Q: The target is a DUF4164 family protein from Rhodospirillaceae.

Target sequence: MIDVKRSADGRRTQEDDMAGQRVDEALEVLGQAISRLETAVAARADRLTRDEADSEARQQDVSALRDEYAALRGDYTQLRDVVEQVDGRLDGTVARLRALLDLEG

Starting minibinder: SDAEEVARALRGARETLEEDLEEFRKVKRELRELLRQAEELEERVGDGDELAEAVRAVIREIRSLIRAVDELISIATRSIRRAERQSRIVAALQ

Predicted complex (target, then binder):
């Protein structure tokens, strides 16, 4: 029962707001997970660097981890940018449709 | 260990991305329902006045939002694949 027309009280409007809030909260949790990953990758890279005189394979592993972290961080930035656009536009669009539906009764 | 911490962080990131993907799909379903409501309203008001134009503008905006959410789904899907690949690299190092 997701009829915007019937969302005259705070419950229906809150459901629309909660969908945007859930997306925002999910991205915040993802940002925290990426931050923990950044910390862990830095620590492992430091250990591998201390051992690098002994192993070329470890240098390749550090490079691979760094590349994948950078790619994941880029994806997060893109997600954040698009979510911000969706959240702002979604609220306005729902409000406009509700106003139009109210005009037609 | 450091490797275990990285693996845990990667699993956490992947799980979060999978939850995000599910939420984006839910938002897309909600947008499609809004589109149906707006199209029904367009049919009722017909052509030729300011109300009809306003309804058409809302329809265009909803369709644009659906395309933006499809982009979110595409990015999240790619990110999940990256996290899975990196998890396999980290596991192979243990």
């Amino acid at each position: 029962m997701i009829d915007v027309k019937r969302s005259a009280d705070g419950r229906r409007t809150q459901e629309d707001d909660m969908a945007g809030q859930r997306v925002d909260e999910a991205l915040e949790v993802l940002g925290q997970a990426i931050s923990r990953l950044e910390t862990a990758v830095a620590a492992r890279a430091d250990r591998l660097t201390r051992d690098e005189a002994d192993s070329e394979a470890r240098q390749q592993d550090v490079s691979a981890l760094r590349d994948e972290y950078a790619a994941l961080r880029g994806d997060y930035t893109q997600l954040r940018d698009v979510v911000e656009q969706v959240d702002g536009r979604l609220d306005g669009t729902v409000a406009r449709l509700r106003a139009l539906l109210d005009l037609e009764g | 260990s450091d490797a275990e911490e990285v693996a845990r962080a990667l699993r956490g990131a992947r799980e979060t991305l999978e939850e995000d993907l599910e939420e984006f799909r839910k938002v897309k379903r909600e947008l499609r329902e809004l589109l149906r409501q707006a199209e029904e309203l367009e049919e009722r008001v017909g052509d030729g006045d300011e109300l009809a134009e306003a309804v058409r503008a809302v329809i265009r905006e909803i369709r644009s939002l659906i395309r933006a959410v499809d982009e979110l789904i595409s990015i999240a899907t790619r990110s999940i694949r990256r996290a899975e690949r990196q998890s396999r690299i980290v596991a192979a190092l243990q």

A: All structures and binding effects here are model predictions, so experiments might show something different.

Q: With the starting design as the template, what does changing binder Arg82 to Lys do?

A: The mutant ranks worse. Arg82, on the second helix, lies against target Ala71 and forms a salt bridge with Asp75. Lysine keeps the charge but yields no reliable pose, suggesting that arginine's reach or broad, hydrogen-bonding tip matters.

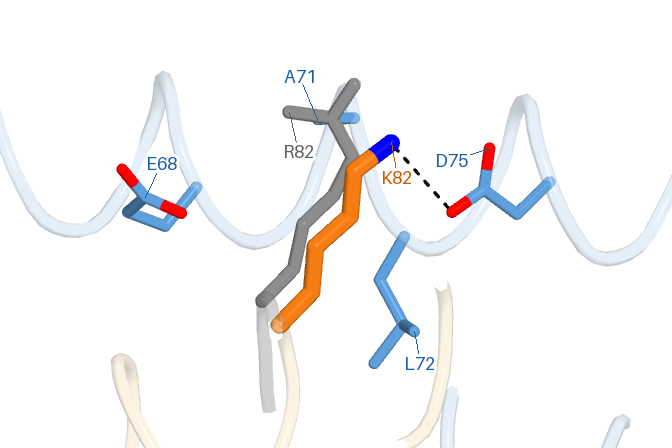
Arg82 to Lys, with the old side chain gray, the new one orange, and target residues, including Ala71 and Asp75, blue. Each close-up shows one of several predicted models, with close polar atoms joined by dashes; the text goes by what most predictions agree on, which may be fewer bonds.

Q: What about Leu65 to Trp with Ala68 to Trp?

A: That pair comes out behind in the prediction. Binder Leu65 nestles among target Val86, Arg89, Leu90 and Thr93, while Ala68 grazes the same stretch. The model cannot place the mutant confidently; two bulky rings may crowd the helices.

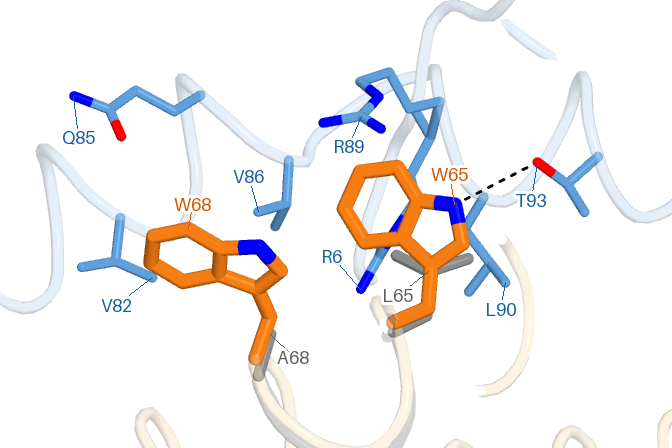
Leu65 to Trp and Ala68 to Trp, near target Val82, Val86, Arg89 and Leu90.

Q: And Thr16 to Gly with Lys26 to Glu, on the first helix?

A: The ranking is about the same, so the template stays. Glycine gives up threonine's contacts with target Val29 and Leu30. Glutamate removes a positive charge near target Arg22 but finds no steady partner. The effects may cancel, or both may be small.

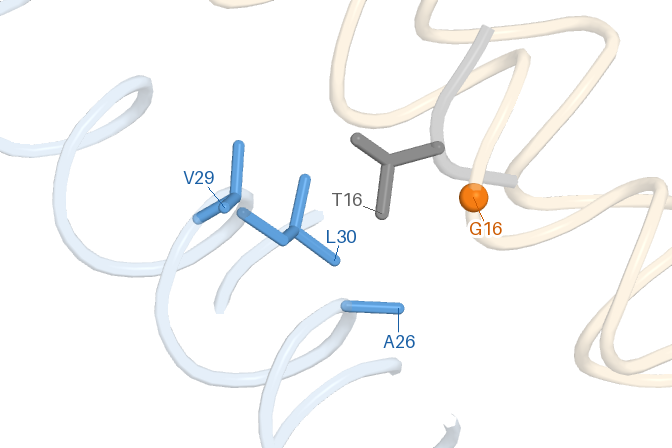
Thr16 to Gly, near target Ala26, Val29 and Leu30.

Q: How does Val6 to Leu with Val55 to Tyr fare?

A: The predicted effect is neutral, and neither is kept. Leu6 extends valine's contact with target Ala40 to Val41 and Arg44. Tyr55 retains target Leu100, adds Leu97 and hydrogen-bonds to Glu104. However, binder Leu41 and Val58 lose contact with target Leu100, possibly offsetting the gains.

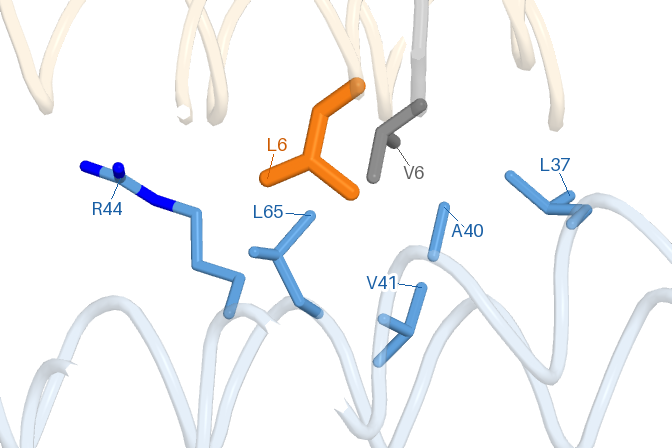
Val6 to Leu, near target Ala40, Val41 and Arg44.

Q: What happens with Gln37 to Ser?

A: It is less likely to bind, by the model. Gln37 only brushes target Asp3, Val4, Lys5 and Leu101, yet the shorter serine leaves the pose uncertain. Those light contacts do not explain the result.

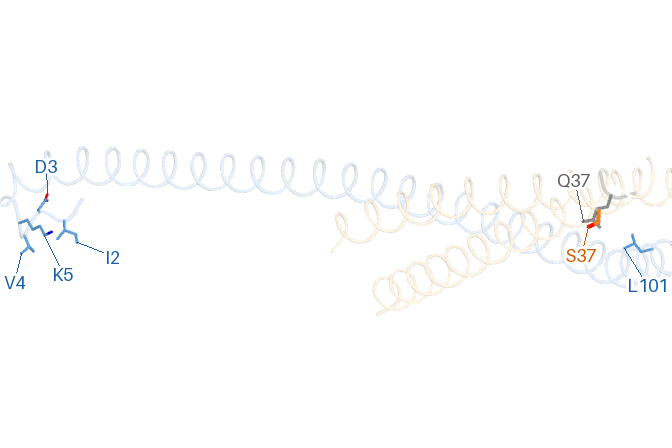
Gln37 to Ser, near target Asp3, Val4, Lys5 and Leu101.

Q: And Val58 to Leu?

A: The predicted effect is negative. Val58, on the second helix, rests against target Arg96, Leu97 and Leu100. Leucine is also hydrophobic, but no dependable complex emerges, perhaps because this spot cannot fit its extra length.

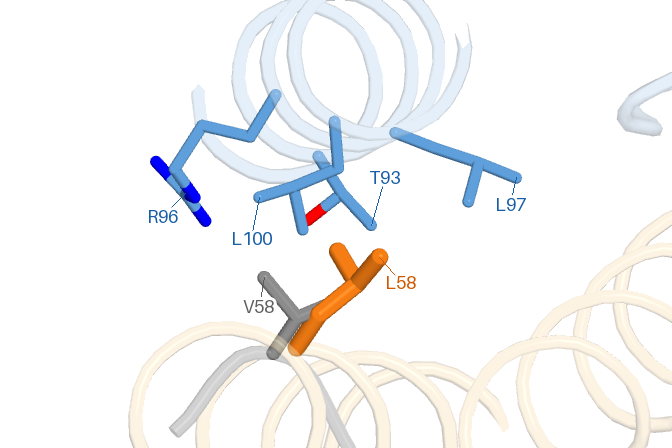
Val58 to Leu, near target Arg96, Leu97 and Leu100.

Q: What of Leu34 to Val with Leu65 to Phe?

A: This mutant ranks worse. Binder Leu34 meets target Val4 and Leu97, and binder Leu65 fills the patch around target Leu90. Valine may fall short, or the rigid ring may fit poorly; with paired edits and an unsettled pose, the cause stays open.

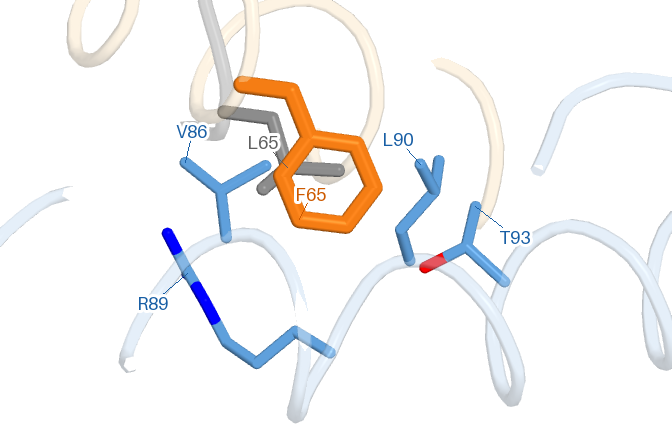
Leu65 to Phe, near target Val86, Arg89, Leu90 and Thr93.

Q: What does Ala13 to Ile do?

A: It comes out level in the prediction and is not retained. Alanine skims target Leu30 and Ala33, whereas isoleucine presses against Ala33, Ile34, Leu37 and Leu72. Extra hydrophobic contact here apparently adds little.

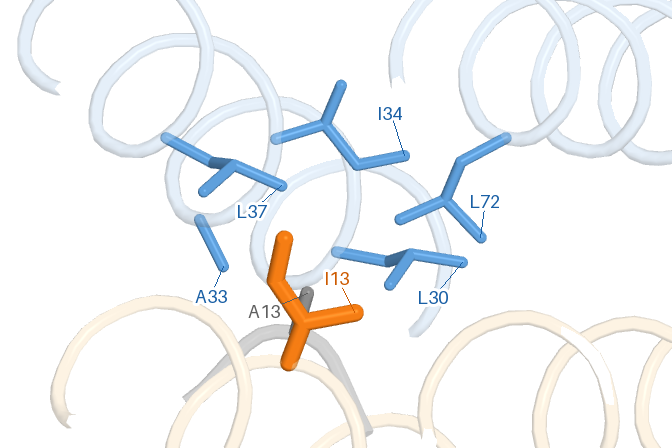
Ala13 to Ile, near target Ala33, Ile34, Leu37 and Leu72.

Q: And Arg82 to Asn with Gln86 to Arg?

A: The mutant comes out behind, with no trustworthy modelled arrangement. Short, neutral asparagine cannot reproduce Arg82's salt bridge to target Asp75. Gln86 lies against target Glu68, a plausible partner for arginine, but that possibility does not rescue the pair.

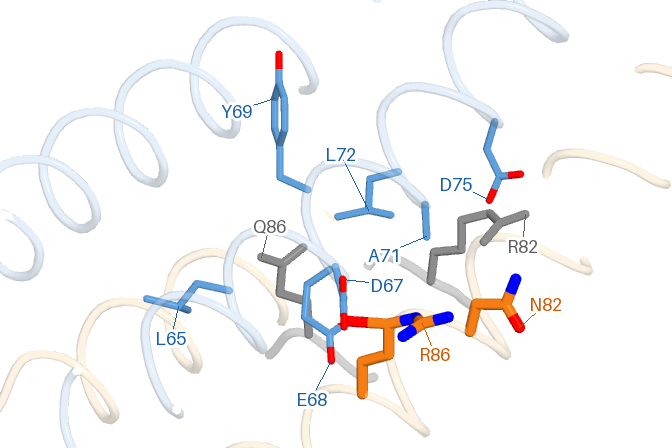
Arg82 to Asn and Gln86 to Arg, near target Glu68, Ala71 and Asp75.

Q: How about Glu5 to Tyr with Phe24 to Met?

A: Binding is less likely, by the model. Glu5 hardly reaches target Ala40, while Phe24 sits against target Val23, Leu79 and Val83. Losing the ring from that hydrophobic cluster seems the likelier cause, though the edits are not separated and the mutant's placement is unclear.

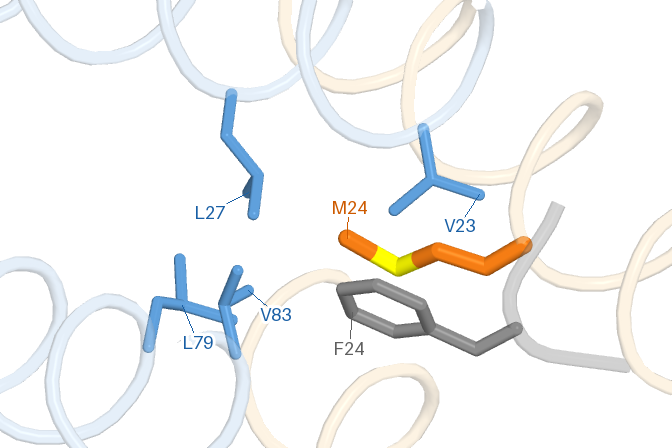
Phe24 to Met, near target Val23, Leu79 and Val83.

Q: What follows from Ala9 to Leu with Ser64 to Ala?

A: It ranks about the same, leaving the template unchanged. Leu9 keeps alanine's contact with target Leu37 and adds Arg36, while Ala64 loses serine's hydrogen bond to target Arg89. That bond may be dispensable, or the added packing may compensate.

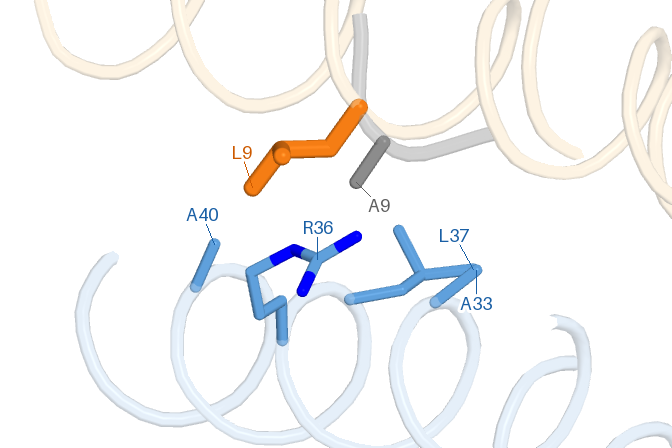
Ala9 to Leu, near target Arg36 and Leu37.

Q: And Ala13 to Leu with Glu23 to Ile?

A: The predicted effect is negative, and the pose becomes doubtful. Ala13 makes only glancing contact with target Leu30 and Ala33, but Glu23 forms a salt bridge with target Arg22 that isoleucine cannot make. Since position 13 tolerates isoleucine, the lost charge is suspect, although leucine's different shape could also matter.

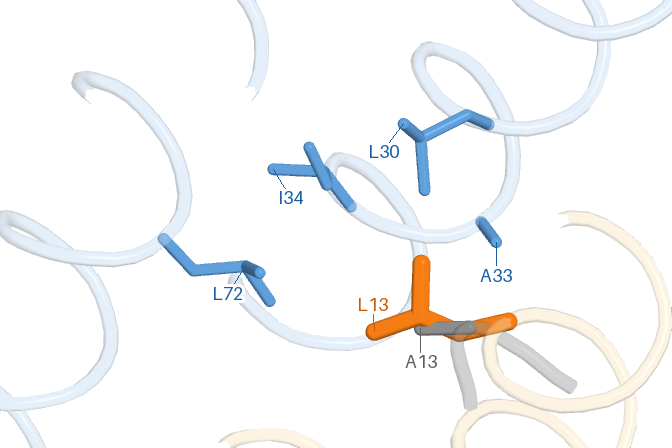
Ala13 to Leu, near target Leu30, Ala33 and Ile34.

Q: What about Ala92 to Arg?

A: It ranks better and becomes the template. Alanine, near the end of the second helix, has no steady target contact. The long, positive arginine reaches target Asp61 to form a salt bridge. Binder Ile89 also gains contact with that aspartate, and binder Val90 with target Leu65, suggesting that this end is better anchored.

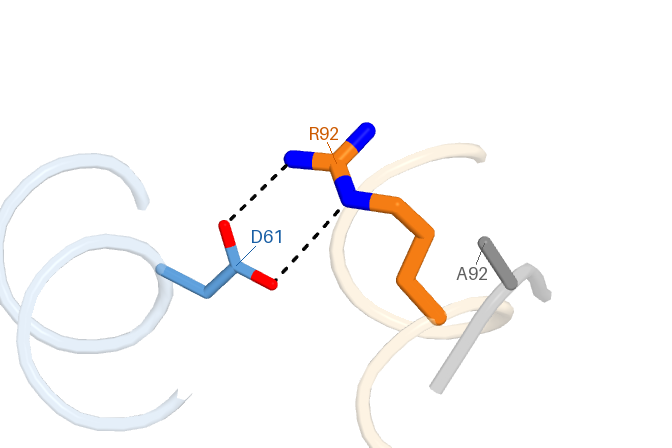
Ala92 to Arg, near target Asp61.

Q: How does Lys26 to Leu with Arg82 to Ile compare?

A: It comes out behind the new template in the prediction. Leu26 removes the like charge near target Arg22 without gaining a steady contact. Ile82 touches target Glu68, Ala71 and Leu72, but loses the salt bridges that Arg82 now makes with Glu68 and Asp75. Packing seems a poor substitute for charge pairing here.

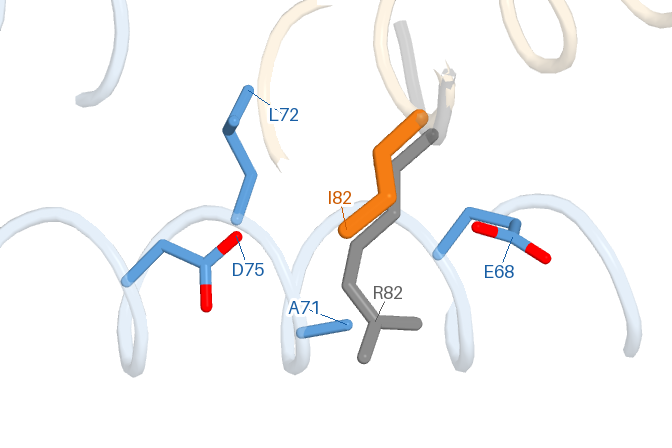
Arg82 to Ile, near target Glu68, Ala71, Leu72 and Asp75.

Q: And Arg82 to Glu with Ile89 to Phe?

A: The mutant ranks far worse, and the model finds no convincing pose. Glutamate would put negative charge beside target Glu68 and Asp75, probably turning attraction into repulsion. Phenylalanine may also disturb Ile89's fit against target Asp61, Ala64 and Leu65.

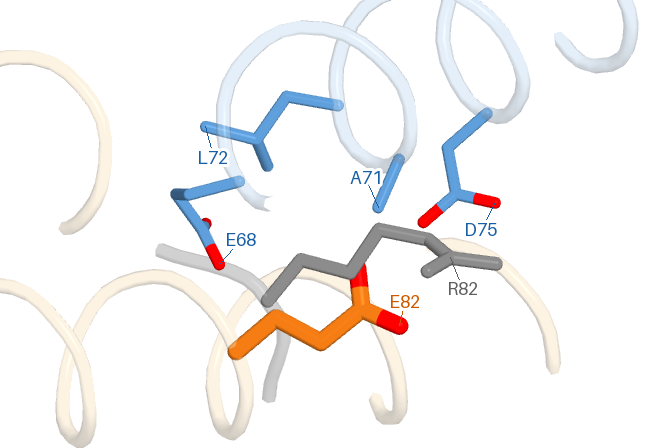
Arg82 to Glu, near target Glu68 and Asp75.

Q: What happens with Leu34 to Tyr and Val55 to Ala?

A: This mutant is far more likely to bind, by the model, and both edits enter the template. Leu34 touches target Ile2 and Leu97 beforehand. Tyrosine keeps Leu97, adds Val94 and hydrogen-bonds to Arg98, its ring and hydroxyl suiting a hydrophobic patch with a polar edge. Position 55 only grazes target Leu100 either way. The pose shifts, bringing binder Leu51 onto Leu100 and costing binder Gln86 a hydrogen bond to the backbone of target Glu68. Tyrosine offers the more visible explanation, but the smaller alanine may help permit the shift.

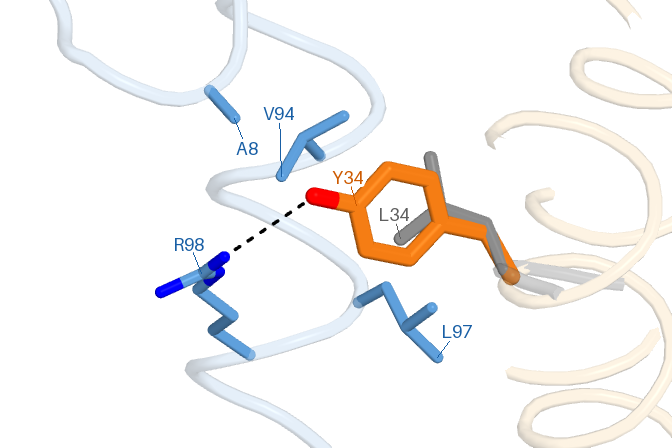
Leu34 to Tyr, with the old binder overlaid on the new pose, near target Val94, Leu97 and Arg98.

Q: What does Asp2 to Leu do?

A: The prediction is essentially unchanged, so Asp2 stays. Aspartate already touches target Leu37; leucine adds Arg36, while binder Val58 loses contact with target Arg96. A hydrophobic side chain seems to offer no advantage at this tip.

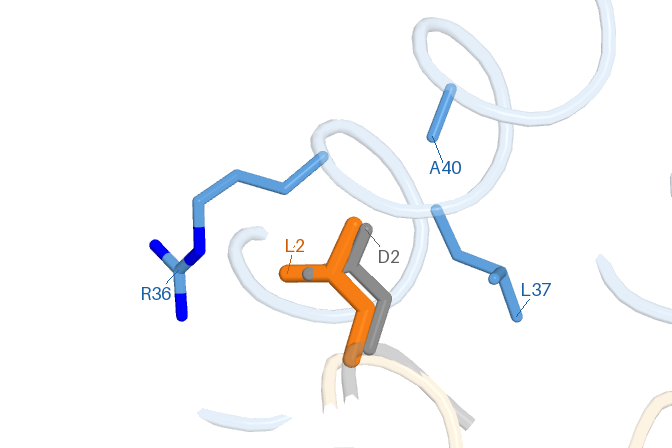
Asp2 to Leu, near target Arg36 and Leu37.

Q: And Ser79 to Met with Gln86 to Met?

A: The pair comes out ahead in the prediction and is kept. Met79 trades serine's hydrogen bond to target Asp75 for packing against Leu72, Asp75, Tyr76 and Leu79. Met86 preserves glutamine's contacts with target Leu65 and Glu68 and adds Tyr69. Flexible, nonpolar methionines plausibly fill the hydrophobic surface beside the acidic residues, though neither can be credited alone.

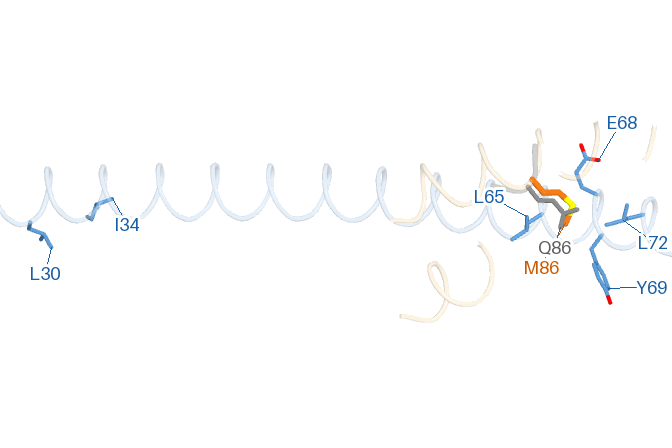
Gln86 to Met, near target Leu65, Glu68 and Tyr69.

Q: Which design is best overall?

A: The one combining Leu34 to Tyr, Val55 to Ala, Ser79 to Met, Gln86 to Met and Ala92 to Arg. It ranks far better than the start, with a confidently predicted interface.

Final sequence: SDAEEVARALRGARETLEEDLEEFRKVKRELREYLRQAEELEERVGDGDELAEAARAVIREIRSLIRAVDELISIATRMIRRAERMSRIVARLQ

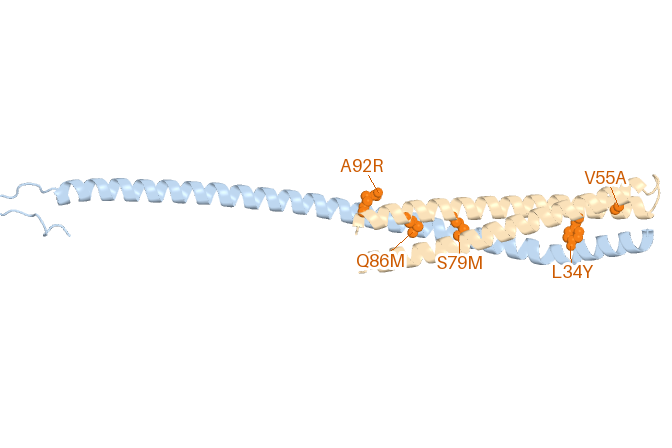
The final complex, with the target pale blue, the binder pale orange, and side chains that differ from the start as orange spheres.

Q: What does this target want from a binder?

A: The predictions favor a long hydrophobic seam flanked by complementary charges. Binder Phe24, Val58, Leu65, Leu72 and Ile75 cover the target's surface from Leu79 to Leu100. Binder arginines at 78, 82, 85 and 92 pair with the acidic stretch of target Asp75, Glu68 and Asp61. Also favored, as pairs, are Tyr34 with a small Ala55, the tyrosine reaching target Arg98, and methionines at 79 and 86 against the target's leucines and tyrosines.

The predictions argue against replacing binder Arg82, even with lysine, lengthening Val58 to leucine or shortening Gln37 to serine. From paired edits only, they also discourage aromatics at binder position 65 and giving up Phe24 or Glu23. Extra hydrophobic bulk early in the first helix brings no evident predicted gain.